The target is a bacterial protein of the polyketide cyclase / dehydrase and lipid transport family, or one domain of it.

Target sequence: MSQSIFAQKSYDYIKYIDEVKGKRTVYTEIDINASPDAVKKIFLEFDQWFKWCKVFPKIEILSGDINDIASKPKLDLTLDFGRKNDPQKAPVNPIITVNSKKVFVWGVYNGILIKAEHVFVFEPTNEGKGTRLIHYETMKGMLSPFLMTNKVKANMAEHYNIMNQDLKNFCENRNQ

Starting binder, a nanobody: EVQLVESGGGLVQAGGSLRLSCVASGIPLRNLLVAWYRQPPGNERDWVATIVNGKEVLADSVKGRFTVSRDNAKNTLYLQMNSLEPEDTATYYCWDVWRGIWGQGTLVTVSS

In silico complex, binder last:
């Protein structure tokens, strides 16, 4: 099986990004000096998020099996928007819909009203010794114009950039 | 744990009015996105109304007759139904959009 055919079918980062840009999308990226496997291993250690992730200091699996997407693994997220010692549960319980070698996705799927997907892509750089983390959220459906305004997008981008930097710092400190 | 409980359904004459309530518990309503749905007898559930960012969004079939509002202090979402028609007969549900949780529903019957 050709590497180029399989790669294009599984995750065409340029095509996928271009199709999502210009919609209700918040897009961020960051370069991390650690391999994709190392970064994703740290990312999947949910019980360790309190050590690095300011935006989601706690993430728990409520039900299902993260290694079996057919089980519709469901998450409970704890948010911390800068109020010291007062984290609170997020108002959302997304399901994990993709957990592949290079892609992790959680989302909310509610008929015609909303489809929101939070996407992480772990793209290799520096001949596999580095990672470009592509981190974006898309929102579609009837309610999306009311939920993802320009002001909301700017605030979401700020928080996602904080999370990206936190993951970068944690990965690079452990990689050394 | 989030729970939604609808109330206020009943029998009403065509042309009449009825107000439904959806009481949320477990999380403040201001942190939820809750929508009204209805299921007519023998049919699928249809979206009716939502309030999002302080803005009322209504299905075309109920515009001008129904309004949706919230009272955050009472943790309650309301559906005011005016000029009711027999076609409005349905079980009315509230739905937590982000968590995928339904209430138990409240039956509205509109007689001619």
């Amino acid at each position: 099986m050709s590497q180029s055919i399989f790669a294009q079918k599984s995750y065409d980062y340029i095509k996928y990004i271009d199709e999502v840009k210009g919609k209700r999308t918040v897009y961020t990226e960051i370069d991390i000096n650690a391999s994709p496997d190392a970064v994703k291993k740290i990312f999947l250690e949910f019980d360790q998020w309190f050590k690095w992730c300011k935006v989601f200091p706690k993430i728990e699996i409520l039900s299902g099996d993260i290694n079996d997407i057919a089980s519709k693994p469901k998450l409970d997220l704890t948010l911390d928007f800068g109020r010291k010692n007062d984290p609170q549960k997020a108002p959302v319980n997304p399901i994990i819909t993709v957990n592949s070698k290079k892609v992790f996705v959680w989302g909310v799927y509610n008929g015609i009203l909303i489809k929101a997907e939070h996407v992480f892509v772990f793209e290799p750089t520096n001949e596999g010794k580095g990672t470009r983390l592509i981190h974006y959220e898309t929102m579609k459906g009837m309610l999306s114009p009311f939920l993802m305004t320009n002001k909301v997008k700017a605030n979401m981008a700020e928080h996602y950039n904080i999370m990206n930097q936190d993951l970068k710092n944690f990965c690079e400190n452990r990689n050394q | 744990e989030v729970q939604l409980v609808e109330s206020g359904g009943g029998l009403v004459q065509a042309g009449g009015s009825l107000r439904l309530s959806c009481v949320a518990s477990g999380i403040p309503l201001r942190n939820l996105l809750v929508a009204w749905y209805r299921q007519p007898p023998g049919n699928e559930r249809d979206w009716v109304a939502t309030i999002v960012n302080g803005k009322e969004v209504l299905a075309d079939s109920v515009k001008g007759r129904f309004t949706v509002s919230r009272d955050n202090a009472k943790n309650t979402l309301y559906l005011q139904m005016n000029s009711l028609e027999p076609e409005d007969t349905a079980t009315y549900y509230c739905w937590d959009v982000w968590r995928g949780i339904w209430g138990q529903g409240t039956l509205v019957t509109v007689s001619s």

The target's site spans a strand around Pro91, a largely hydrophobic stretch from Val108 to Ala116, and a loop and helix bearing Leu143, Phe146 and Leu147. Numbering is sequential along each chain, not by antibody convention. All structures and binding changes are computed, not measured. Each candidate is compared with its parent, the best design so far.

## Candidate 1

Problem: In which direction does the CDR3 swap Arg99His move binding?

Solution: Downward: predicted binding deteriorates. Arg99 lies against target Pro91 and Asn93 and hydrogen-bonds to the Pro91 backbone. Histidine may lack the reach, though the candidate cannot be placed reliably. Arg99 stays.

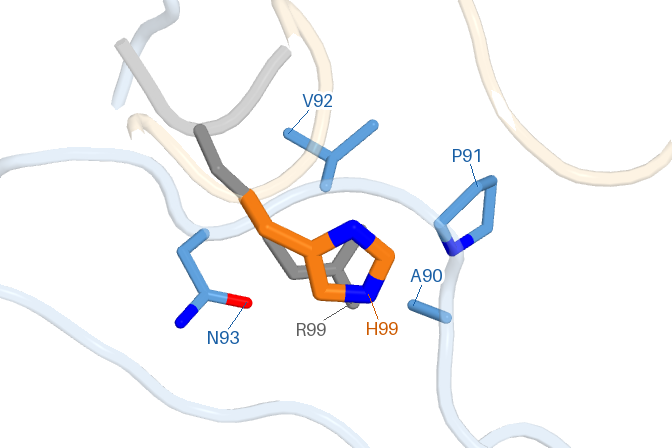
Arg99His beside target Ala90 to Asn93, with the old side chain gray, the new one orange and target residues blue. The close-ups each come from a single predicted structure, whose polar contacts are dashed; a bond that most other predictions lack is treated as absent in the text.

## Candidate 2

Problem: Would Trp98Val, in CDR3, strengthen the binder's grip?

Solution: No, the predicted grip is far weaker. Trp98 nestles among target Val92, Val108, Ile114, Met139 and Leu147. No dependable pose emerges, but valine is probably too small to fill this hydrophobic patch. Trp98 stays.

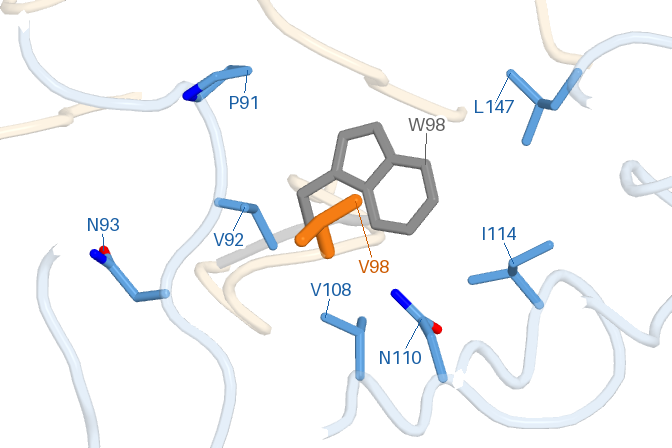
Trp98Val laid onto the parent's pose, near target Val92, Val108, Ile114 and Leu147.

## Candidate 3

Problem: Is the binder worse than its parent after Thr50Asp in CDR2?

Solution: Yes, it is predicted to bind worse. Thr50 rests on target Leu143, where burying a carboxylate would likely be costly, although the new geometry is uncertain. The swap is dropped.

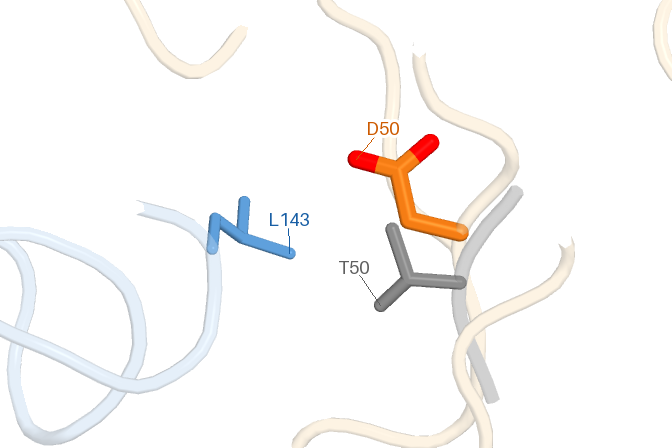
Thr50Asp beside target Leu143.

## Candidate 4

Problem: Is Asn31Ser/Leu33Asn/Arg99Tyr predicted to be the better binder?

Solution: No, predicted far worse. In the parent's CDR1, Asn31 has no steady partner and Leu33 meets target Leu143 and Leu147, while CDR3's Arg99 holds target Pro91 and Asn93. Losing hydrophobic packing may matter, but with combined swaps and an uncertain pose, none can be singled out. All are dropped.

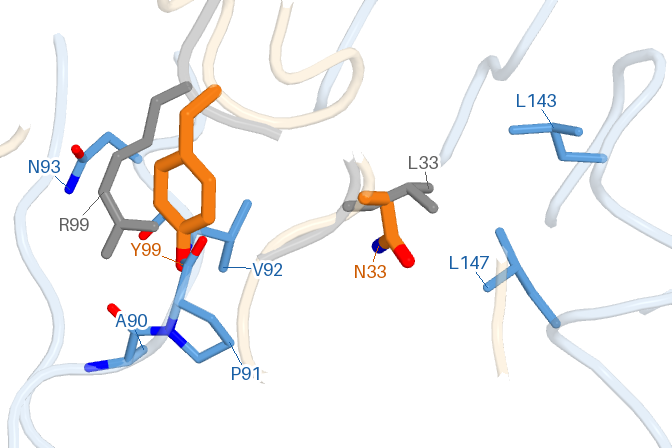
Arg99Tyr and Leu33Asn laid onto the parent's pose, near target Pro91, Asn93, Leu143 and Leu147.

## Candidate 5

Problem: Does Glu56Ile, in CDR2, lose or gain affinity?

Solution: It gains predicted affinity. Neither side chain touches the target steadily, so the contacts do not explain why. This candidate becomes the parent.

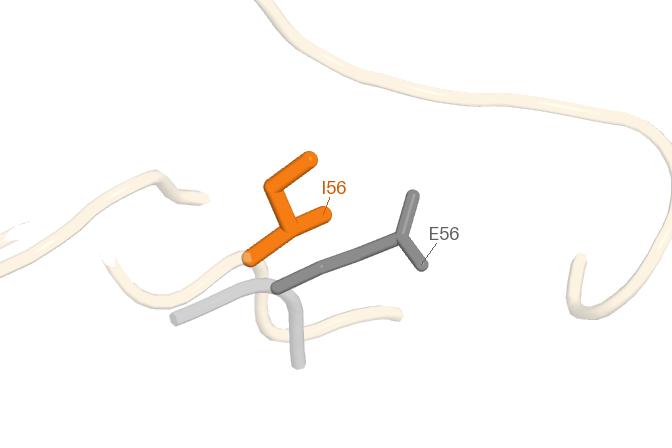
Glu56Ile, with no target residue close enough to draw.

## Candidate 6

Problem: True or false: Leu33Arg, in CDR1, would outperform the parent.

Solution: False, it is expected to underperform. Arg33 keeps leucine's contact with target Leu147 and hydrogen-bonds to the target's Pro87 backbone. Binder Arg30 and Asn31 also gain hydrogen bonds, while binder Val97 loses its packing on target Asn110. The added bonds may not repay placing a charge beside a hydrophobic helix. Leu33 stays.

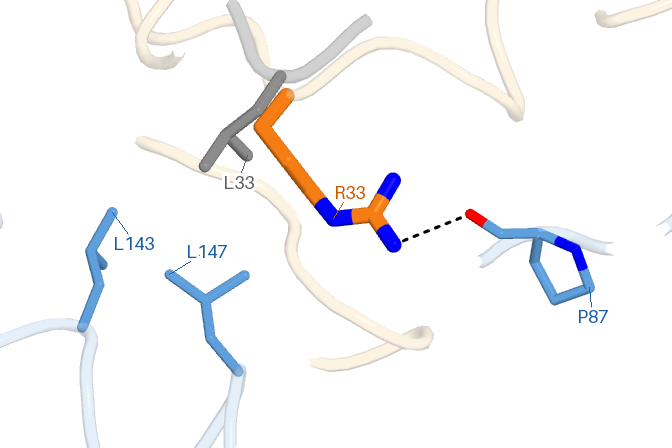
Leu33Arg near target Pro87, Leu143 and Leu147.

## Candidate 7

Problem: Which way does binding move with Ile27Asn/Arg30Ser/Val34Ile, all in CDR1?

Solution: Upward: predicted binding improves. Ile27 packs against target Pro91, which Asn27 only grazes. Ser30 gives up arginine's faint touch on target Asp86, and position 34 has no steady contact either way. Binder Val97 also loosens from target Asn110. These losses do not explain the gain, and no swap is isolated. All three carry forward.

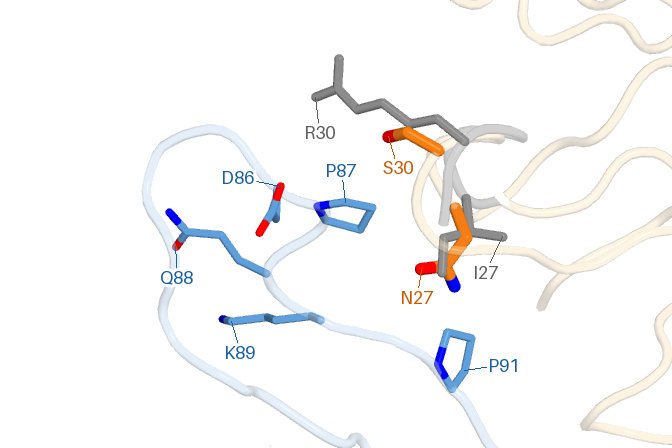
Ile27Asn and Arg30Ser near target Asp86 to Lys89 and Pro91.

## Candidate 8

Problem: Would Ala35Met, in CDR1, tighten the grip?

Solution: No, it greatly weakens the modelled grip. Alanine just brushes target Leu113, whereas methionine presses on Leu113, Ile114 and Leu143. Binder Val57 gains packing, but Leu32, Tyr37 and Trp95 lose theirs, suggesting that the extra bulk displaces other parts of the binder. Ala35 stays.

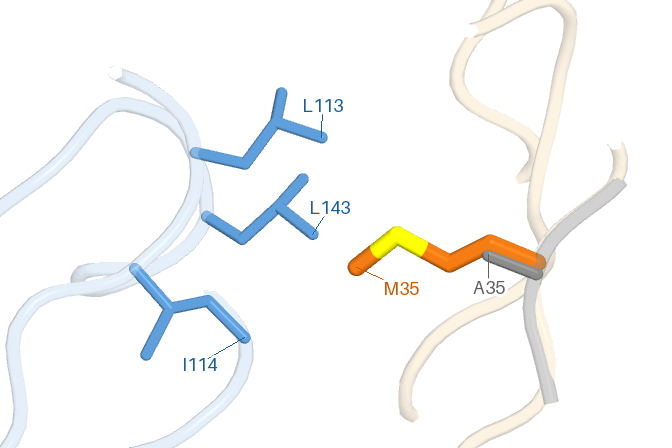
Ala35Met near target Leu113, Ile114 and Leu143.

## Candidate 9

Problem: Does Asn31Lys, in CDR1, make a worse binder than the parent?

Solution: No, predicted binding is about the same. Asn31 now lies against target Lys89 and hydrogen-bonds to its backbone. Lysine bonds to the target's Gln88 backbone instead, packs against Gln88 and Lys89, and forms a salt bridge with Asp86. One polar arrangement seems to substitute for another. The parent keeps Asn31.

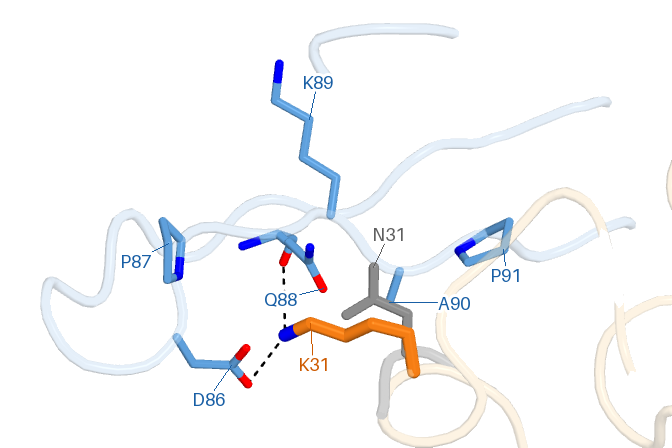
Asn31Lys beside target Asp86 to Pro91.

## Candidate 10

Problem: Is the CDR1 variant Leu32Gly predicted to bind better?

Solution: No, predicted far worse. Leu32 covers target Pro91, while glycine makes no lasting contact, and binder Arg99 slips from target Val92 and Asn93. Glycine removes nonpolar surface and may also loosen the loop. Leu32 stays.

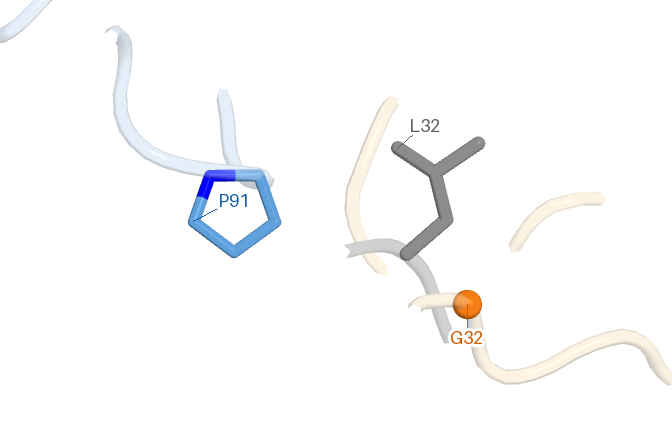
Leu32Gly beside target Pro91.

## Candidate 11

Problem: Does Asn31Phe gain or lose affinity relative to the parent?

Solution: It loses predicted affinity. The ring only skims target Pro87 and Ala90 and cannot replace the hydrogen bond to target Lys89. Binder Leu32 and Arg99 lose packing too. Since lysine is tolerated, this position seems to favor a hydrogen-bond donor. Asn31 stays.

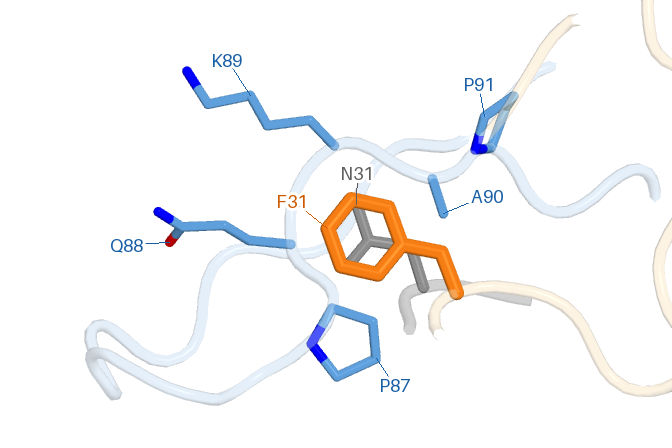
Asn31Phe beside target Pro87 to Pro91.

## Candidate 12

Problem: True or false: Val97Ala, in CDR3, would outperform the parent.

Solution: False, it is expected to fall far short. Val97 lightly touches target Val108, Asn110, Leu113 and Ile114, and alanine no longer reaches the latter pair. Binder Leu32 loses target Pro91, and binder Arg99 loses target Val92. Valine may brace the interface despite its light contacts, and it stays.

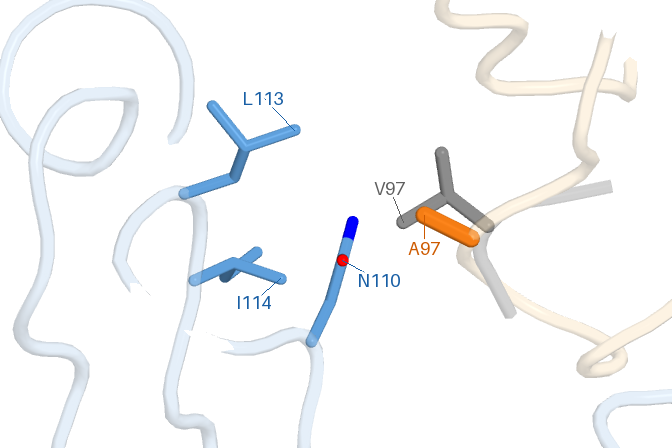
Val97Ala near target Asn110, Leu113 and Ile114.

## Candidate 13

Problem: In which direction does Val57Glu, in CDR2, shift binding?

Solution: Sharply downward, by prediction. Both residues lie against target Phe146, but a carboxylate probably suits that nonpolar ring poorly. Farther away, binder Leu32 and Arg99 lose packing, although Trp98 gains some. Val57 stays.

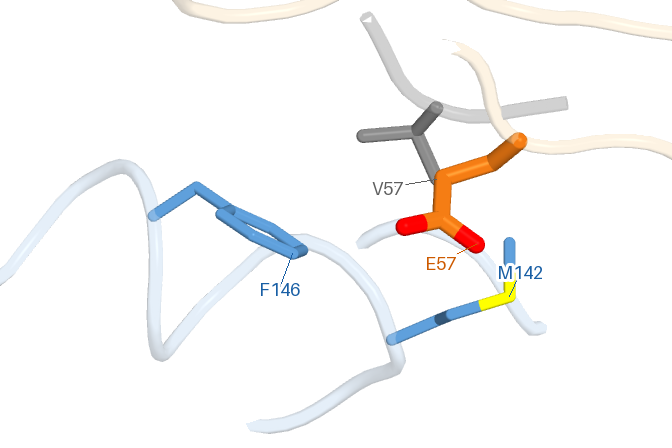
Val57Glu near target Met142 and Phe146.

## Candidate 14

Problem: Would Leu32Phe/Val97Ala/Arg99Tyr strengthen the grip?

Solution: No, the predicted grip is much weaker, with no trustworthy pose. The swaps alter Leu32 and Arg99, which both meet target Pro91, and trim Val97. Val97Ala is very damaging alone and could suffice here, so the others' effects remain unknown. All are dropped.

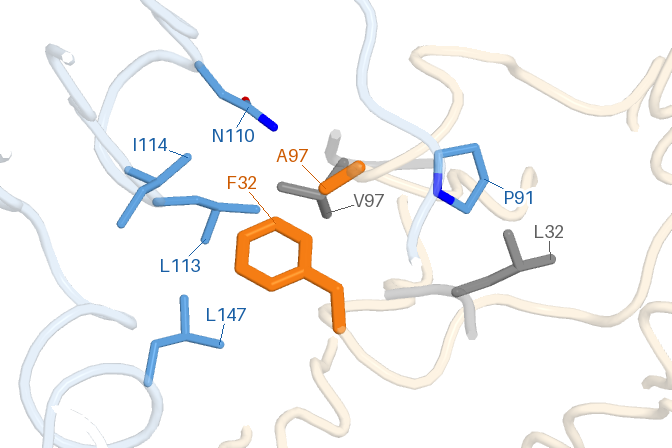
Leu32Phe and Val97Ala laid onto the parent's pose, near target Pro91, Asn110, Leu113 and Ile114.

## Candidate 15

Problem: Is the binder worse after Leu33Tyr in CDR1?

Solution: Yes, it is predicted to bind far worse. Tyrosine still meets target Leu147, and hydrogen bonds appear elsewhere, but binder Leu32, Thr50 and Trp98 lose target Pro91, Leu143 and Ile114, respectively. Like arginine, tyrosine may be too large and polar here. Leu33 stays.

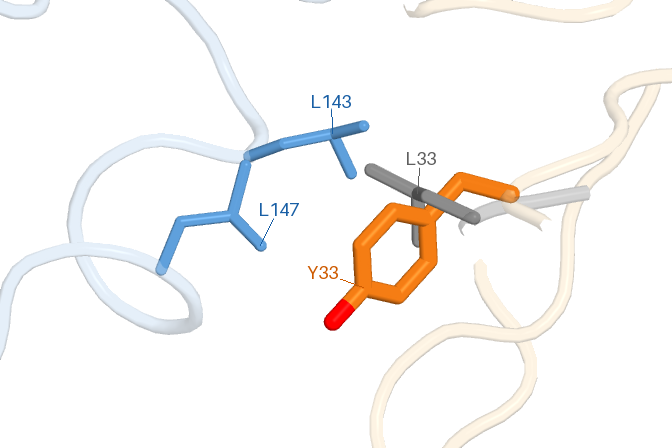
Leu33Tyr near target Leu143 and Leu147.

## Candidate 16

Problem: Is the CDR3 variant Trp95His predicted to be the better binder?

Solution: Yes, predicted better. Tryptophan leans on target Asn110, whereas histidine hydrogen-bonds to it. Binder Val97 gains packing on that asparagine, and binder Trp98 on target Ala116. The smaller, polar ring plausibly suits the amide and lets CDR3 settle closer. The swap is kept.

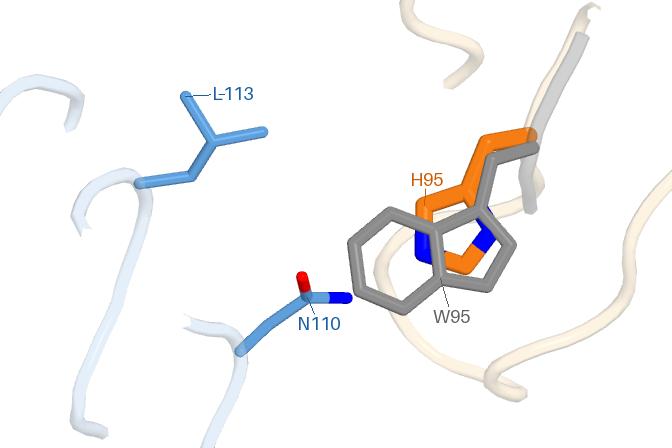
Trp95His near target Asn110 and Leu113.

## What the target favors

The best design is candidate 16, carrying Ile27Asn/Arg30Ser/Val34Ile/Glu56Ile/Trp95His. It is predicted to bind far better than the start, with a confidently modelled interface.

Final sequence: EVQLVESGGGLVQAGGSLRLSCVASGNPLSNLLIAWYRQPPGNERDWVATIVNGKIVLADSVKGRFTVSRDNAKNTLYLQMNSLEPEDTATYYCHDVWRGIWGQGTLVTVSS

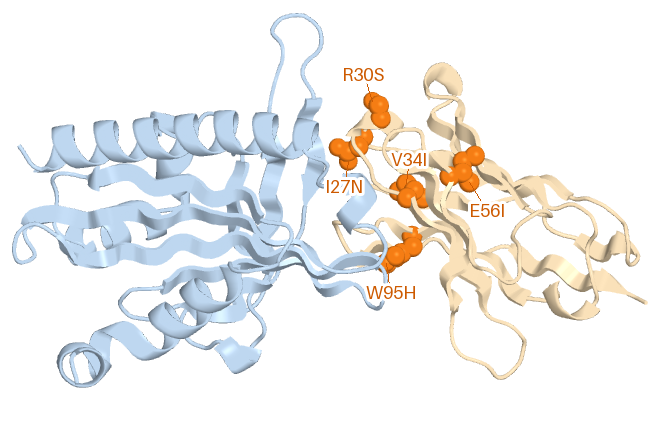
The final complex, with the target pale blue, the binder pale orange and side chains that differ from the start as orange spheres.

The predictions favor a hydrophobic center: a large aromatic at binder position 98 among target Val92, Val108 and Ile114, with aliphatic Leu32, Leu33 and Val57 against target Pro91, Leu147 and Phe146, respectively. They also favor valine at 97, a small residue at 35 and uncharged threonine at 50. Polar binder residues suit particular partners: His95 at target Asn110, a donor at 31 near the target backbone, and Arg99 along target Pro91 to Asn93.

They disfavor charge at binder positions 33, 50 and 57, extra bulk at 33 and 35, a nonpolar ring at 31, and trimming 32, 97 or 98. Added hydrogen bonds or salt bridges do not by themselves ensure better predicted binding, especially when existing packing is lost.